# Reshaping an antibody's loops against a PemK/MazF toxin

The surface this antibody covers is mostly loops, with a few strand residues and a short piece of helix, and it mixes nonpolar side chains with lysines and arginines. It belongs to a PemK/MazF family toxin from a type II toxin-antitoxin system of Alphaproteobacteria.

Target sequence: MKRGAVVLAVVPGEYGKPRPAVVVQSNLFIPHHPSIIICPITSELQDTPISRLPVHSTKKNGLHLPSEIMIDKVIALHRKRIGPVIGALDEDTMLQLSRLLATFLGIAG

Starting antibody Fv: VH: EVQLVESGAEVKKPGSSVKVSCKASGDGFNIYPFSWVRQAPGQGLEWMGGIIPVDDIANYAQKFQGRVTITADESTSTAYMELSSLRSEDTAVYYCARSGFRIGSEPPAYGWMGVWGQGTTVTVSS VL: QSALTQPASVSGSLGQSVTISCTGSSSNIGGYNDVSWYQQHPGKAPNLMIYDTNRASGVSNRFSGSKSGNTASLTISGLQAEDEADYYCSSAASPTTTVFGGGTKLTVL

Binder residues carry H: for the heavy chain or L: for the light chain, while bare names such as L8 and H64 belong to the target. Numbering runs sequentially along each chain and follows no antibody scheme. Every structure and outcome here is a model's prediction, and none is a laboratory measurement.

## Round 1: H:F101Y

What does adding a hydroxyl do to H:F101, a CDR-H3 residue that rests against L8, P18 and P20? H:F101Y is predicted to strengthen binding and is carried forward.

Tyrosine keeps those contacts and adds a hydrogen bond to H64, while H:P33 settles against P18. A polar tip probably suits the edge of this nonpolar patch better than a bare ring does.

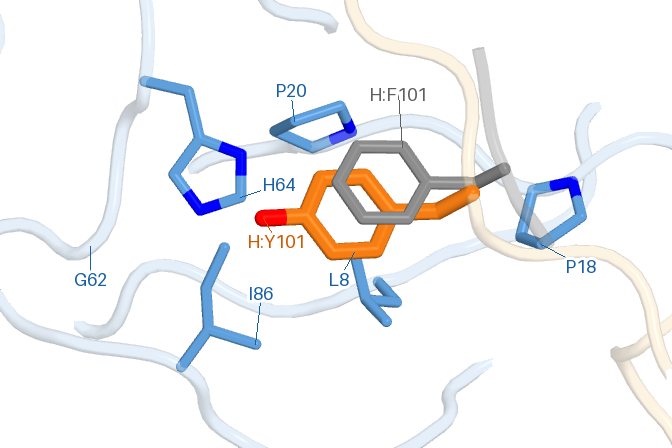
H:F101Y beside L8, P18, P20 and H64, with the old side chain gray, the new one orange and target residues blue. In every panel, a dashed line is a polar contact in that particular model; only those that persist from model to model count as bonds in the text.

## Round 2: H:R102A and H:P107W

In CDR-H3, H:R102 touches K17 and the similarly charged R19 and forms a backbone hydrogen bond with P18, while H:P107 lies against K17. What if they become alanine and tryptophan? The pair ranks about level with the best design so far and is not kept.

Alanine retains K17 and the backbone bond but leaves R19. Tryptophan still touches K17 and adds a backbone hydrogen bond to it. Relief from repulsion may offset the lost packing.

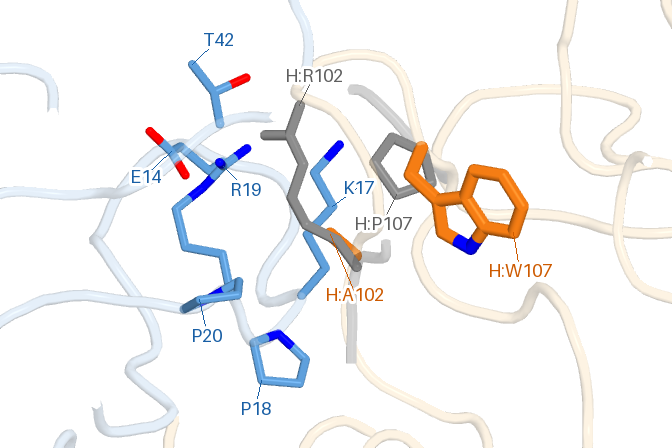
H:R102A and H:P107W with K17, P18 and R19.

## Round 3: H:G28L and H:Y101N

H:G28 in CDR-H1 grazes P84, and H:Y101 covers L8, P18 and P20 while bonding to H64. How do leucine and asparagine fare in their places? They rank far lower and are dropped.

The model finds no reliable pose, so there are no contacts to read. A small polar amide may suit the nonpolar patch poorly, though the leucine could share the blame.

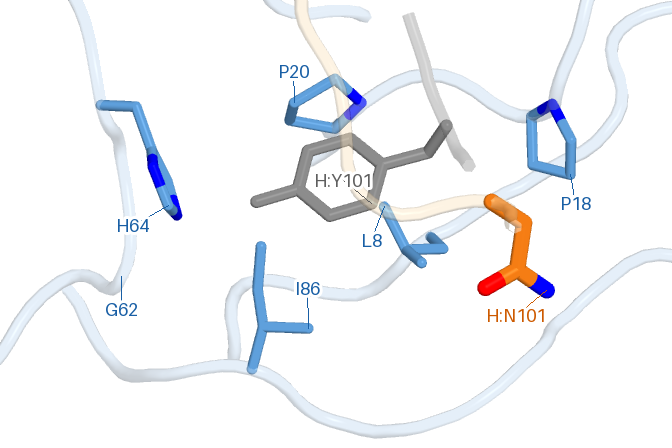
H:Y101N with L8, P18, P20 and H64.

## Round 4: H:I31F and H:Y101N

What happens when H:Y101N is paired with phenylalanine at H:I31, a CDR-H1 residue nestled among L8, V10, P18, R81 and G83? The combination is predicted to be very damaging and is set aside.

Again the binder cannot be placed with confidence. The recurring asparagine is a suspect, but it is never tested alone, and phenylalanine may crowd the isoleucine's site.

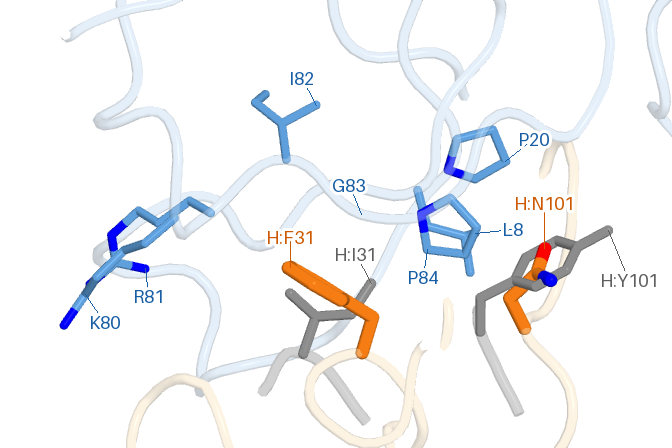
H:I31F and H:Y101N with L8, P20, R81 and G83.

## Round 5: H:G111L

H:G111 in CDR-H3 hydrogen bonds to K17 through its backbone. What does a leucine side chain do here? It is predicted to weaken binding, so glycine stays.

Leucine makes no lasting target contact. H:I103 gains L63, but H:I31 and H:Y32 lose P18, and H:Y101 loses P20. Glycine probably allows a loop shape that seats these other residues.

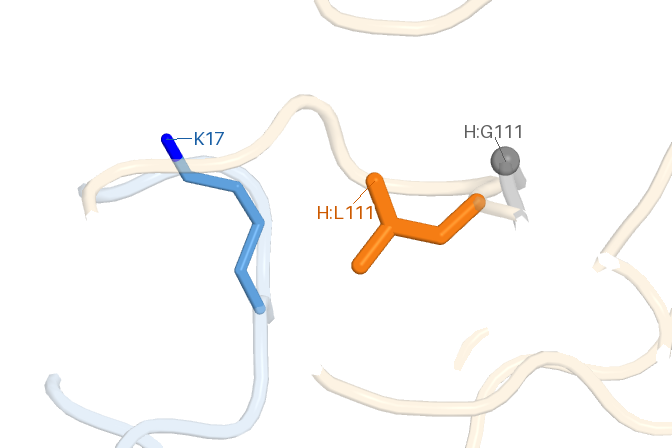
H:G111L near K17.

## Round 6: H:Y101P

How does proline compare with H:Y101, which touches L8, P18 and P20 and bonds to H64? The change is predicted to be tolerated, ranking about the same, and tyrosine is retained.

Proline holds L8 and P18 but gives up P20 and H64, and H:P33 loses P18. The contacts do not explain the tie, but it suggests that neither an aromatic ring nor the hydrogen bond is essential.

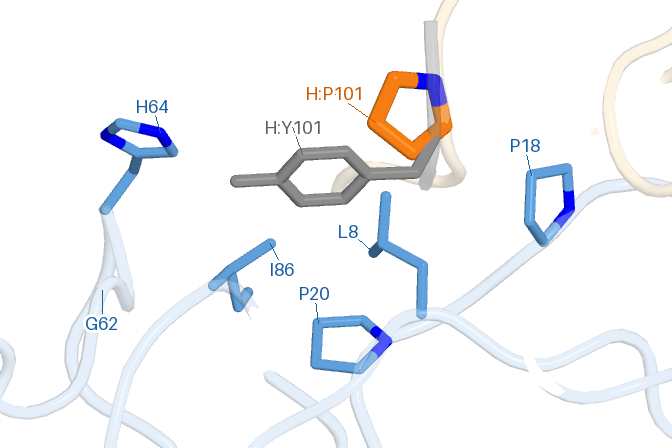
H:Y101P with L8, P18, P20 and H64.

## Round 7: H:P107L and H:A109F

H:P107 leans on K17, and nearby H:A109 only brushes Y15 and K17. What comes of enlarging them to leucine and phenylalanine? The result is inferior by the score and is discarded.

Leucine's backbone bonds to K17, phenylalanine meets G16 and K17, H:Y101 reaches I86, and H:I103 reaches L63. However, H:I31 and H:Y32 lose P18, and H:I52 loses G16. The added bulk may unseat the neighboring loops.

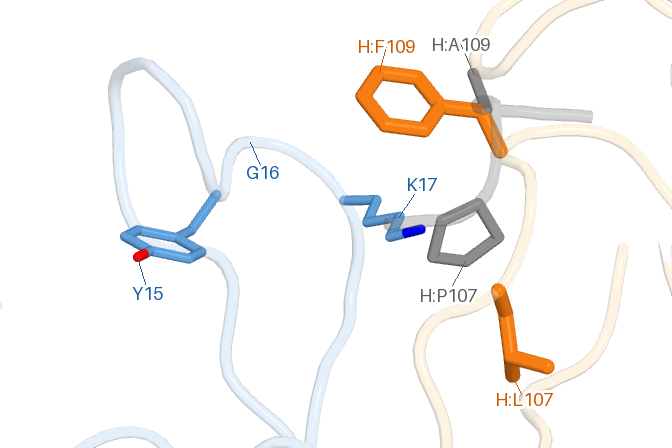
H:P107L and H:A109F with Y15, G16 and K17.

## Round 8: H:Y101F and H:I103L

H:Y101 bonds to H64 from the nonpolar patch, while H:I103 touches H64 and bonds through its backbone to S43. What if they become phenylalanine and leucine? This variant ranks lower and is not adopted.

Phenylalanine touches only L8 and P18, and leucine keeps H64 but loses the S43 bond. Round 1 suggests that the return to phenylalanine accounts for at least part of the drop.

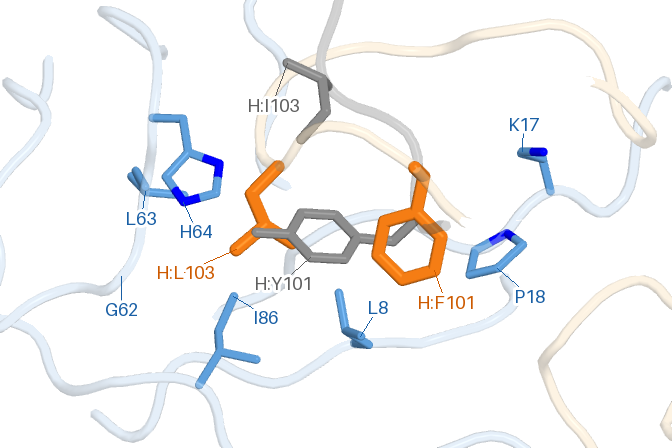
H:Y101F and H:I103L with L8, P18 and H64.

## Round 9: H:Y32I and H:Y101T

H:Y32 and H:Y101 both contact L8 and P18, and the latter also reaches P20 and H64. How do isoleucine and threonine compare? Predicted binding is about unchanged, and both tyrosines stay.

Isoleucine just grazes P18, and threonine skims L8, P84 and I86. H:I31 loses P18 and H:P108 loses its backbone bond to K17, but H:E106 gains a salt bridge with K17 that may compensate.

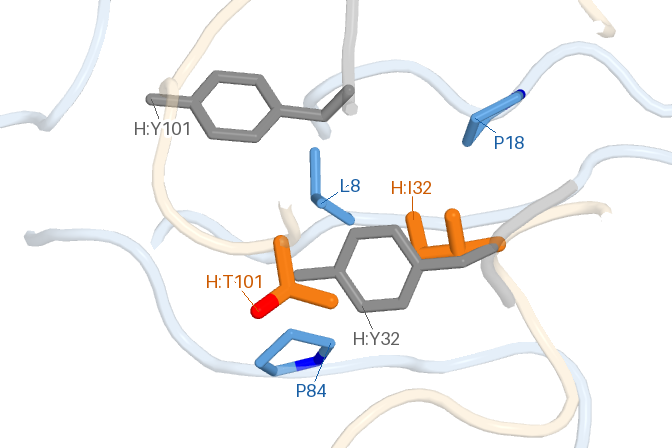
H:Y32I and H:Y101T with L8, P18 and P84, the old binder laid onto the new pose.

## Round 10: H:I31R and H:W112V

H:I31 sits among L8, V10, P18, R81 and G83, whereas H:W112 in CDR-H3 hardly reaches K17. What do arginine and valine do there? Together they are predicted to weaken binding greatly, and neither is kept.

No dependable pose emerges. Arginine is the likelier cause, since it brings positive charge to a largely nonpolar site beside R81.

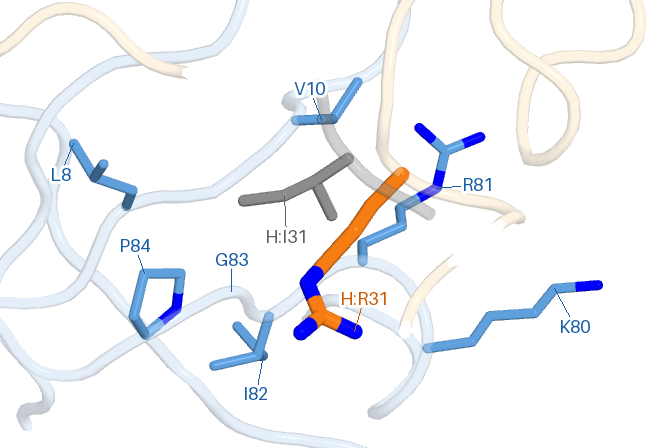
H:I31R with L8, V10, K80 and R81.

## Round 11: H:Y32K and H:W112L

What if lysine replaces H:Y32, which lies against L8 and P18, and leucine replaces H:W112 at the fringe of K17? The pair is inferior by the score and is left behind.

Neither new residue holds a steady contact, the pose shifts, and H:I31, H:P33 and H:Y101 all lose P18. A charge at H:32 may disturb this nonpolar cluster, though the two changes are not separated.

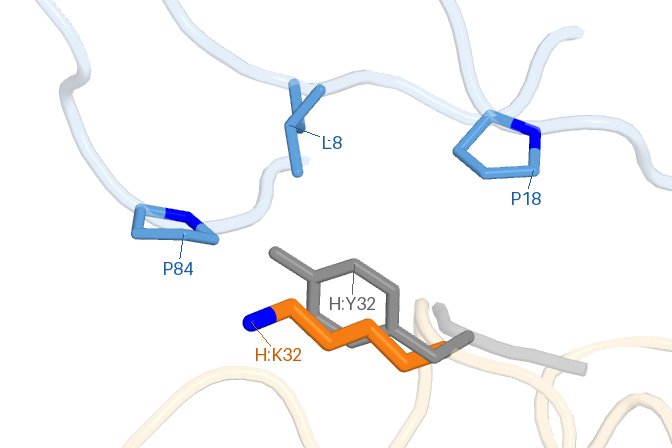
H:Y32K with L8, P18 and P84.

## Round 12: H:R102V and L:T96D

H:R102 contacts K17 and R19, with like charge close to the latter, and pairs with the backbone of P18. L:T96 in CDR-L3 brushes Y15. How do valine and aspartate fare? They rank higher, and both enter the best design so far.

Valine keeps the arginine's packing and backbone bond, while aspartate has no stable contact. H:E106 now meets E14 and Y15, and H:P108 trades its K17 bond for contact with Y15. Valine plausibly helps by shedding the charge while offering more surface than alanine, but aspartate could contribute too.

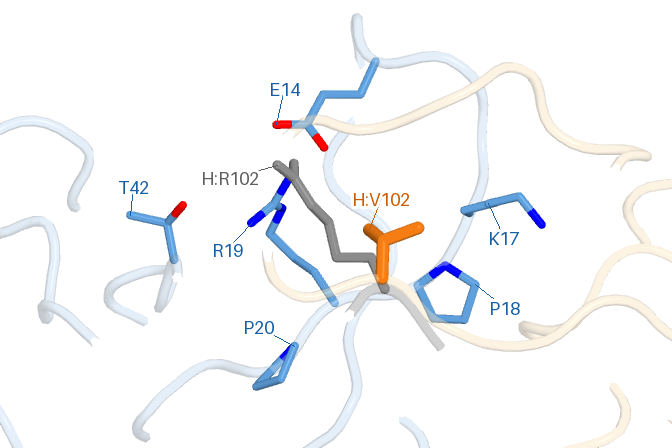
H:R102V with K17, P18 and R19.

## Round 13: H:I31K

What does lysine alone do in place of H:I31, amid L8, V10, P18, R81 and G83? It ranks far lower, so isoleucine remains.

The model cannot settle on a pose. This time the effect belongs to a single change, supporting the inference that positive charge fits badly between nonpolar side chains and R81.

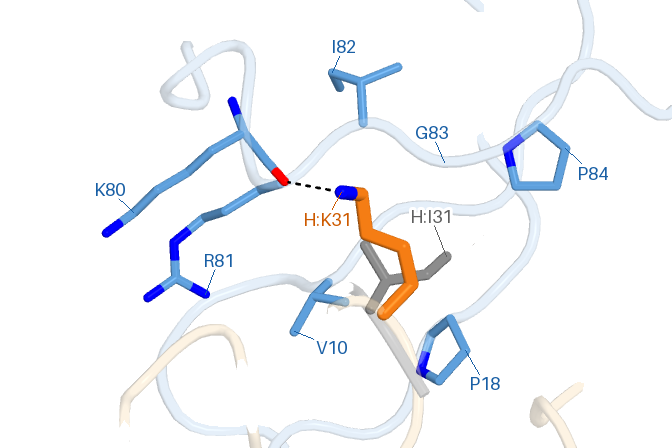
H:I31K with V10, P18, K80 and R81.

## Round 14: H:E106L

H:E106 in CDR-H3 touches Y15 and the similarly charged E14, and hydrogen bonds to the backbone of Y15. How does a neutral leucine compare? It is predicted to be damaging and is not carried forward.

Leucine still touches both residues, but the hydrogen bond disappears and H:P108 loses Y15. That polar anchor seems to be worth more than the nearby repulsion costs.

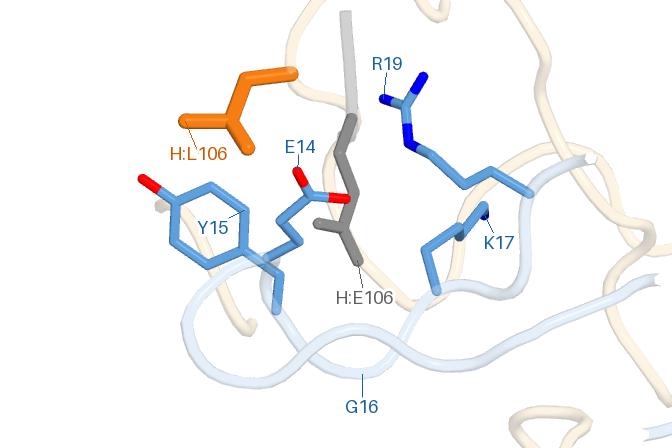
H:E106L with E14, Y15, G16 and K17.

## Round 15: H:I103E and H:W112G

In the best design so far, H:I103 rests on L65 and H:W112 just skims K17. What follows when they become glutamate and glycine? The pair is predicted to be advantageous, and both changes are kept.

Glutamate lies against P20, L63 and H64. It hydrogen bonds to H64 and to the backbone of H64 and L65, while its own backbone bonds to S43. Glycine makes no steady contact, L:Y51 gains K17, H:Y101 loses its H64 bond, and H:V102 loses R19. The new polar network is the likely benefit, although removing tryptophan may also make room around K17.

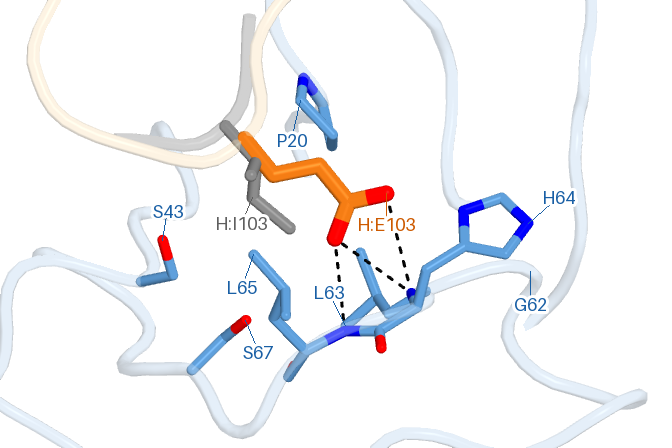
H:I103E with P20, S43, L63, H64 and L65.

## Round 16: H:N30D and H:A109V

H:N30 in CDR-H1 grazes K80, and the backbone of H:A109 bonds to K17. What do aspartate and valine bring? The variant ranks lower and is dropped.

Aspartate still only grazes K80. Valine touches Y15 but loses the K17 bond, H:E106 loses its bond to Y15, and both H:E106 and L:Y51 stop packing against K17. The branched side chain may distort this part of CDR-H3.

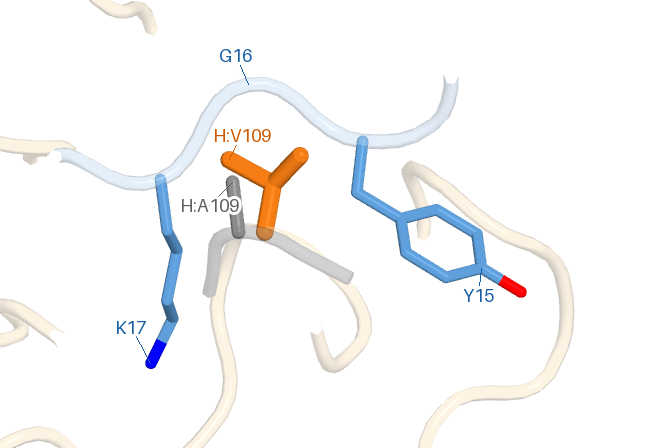
H:A109V with Y15, G16 and K17.

## The design with H:F101Y, H:R102V, H:I103E, H:W112G and L:T96D

The design from round 15 is the best overall. It ranks far higher than the start, and its interface is predicted with confidence.

Its sequence: VH: EVQLVESGAEVKKPGSSVKVSCKASGDGFNIYPFSWVRQAPGQGLEWMGGIIPVDDIANYAQKFQGRVTITADESTSTAYMELSSLRSEDTAVYYCARSGYVEGSEPPAYGGMGVWGQGTTVTVSS VL: QSALTQPASVSGSLGQSVTISCTGSSSNIGGYNDVSWYQQHPGKAPNLMIYDTNRASGVSNRFSGSKSGNTASLTISGLQAEDEADYYCSSAASPDTTVFGGGTKLTVL

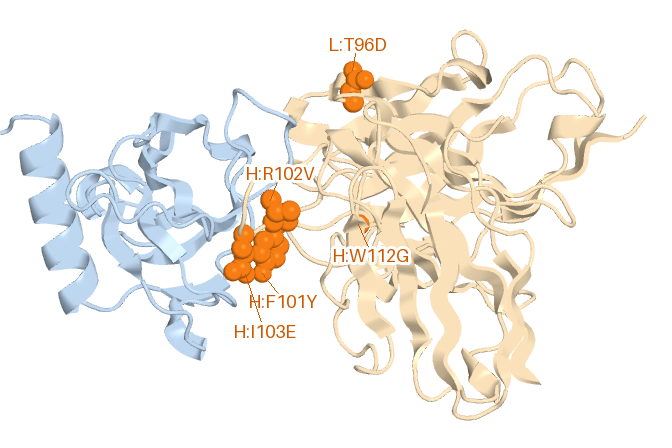
The whole final complex, with the target pale blue, the binder pale orange and side chains that differ from the start as orange spheres.

## What this target wants from a binder

The predictions favor nonpolar cover for L8, V10, P18 and P20, supplied largely by isoleucine at H:31 and tyrosines at H:32 and H:101. Position H:101 has some latitude: tyrosine outranks phenylalanine, yet proline is tolerated, as is threonine alongside H:Y32I. In CDR-H2, H:I52 and H:V54 add packing and H:D55 forms a salt bridge with R81, though none of these is varied.

Along CDR-H3, the model favors an uncharged valine at H:102 beside K17 and R19, glutamate at H:103 facing H64 and L65, and glutamate at H:106 facing the backbone from Y15 to K17. The first two arrive with partner changes, so their individual worth is inferred. Small residues at H:109 and H:111 appear to preserve backbone bonds to K17, while H:112 needs no large side chain.

The predictions argue against positive charge at H:31, leucine at H:106 and bulk at H:111. Less certainly, because the changes come in pairs, they also disfavor lysine at H:32, asparagine at H:101 and larger residues at H:109.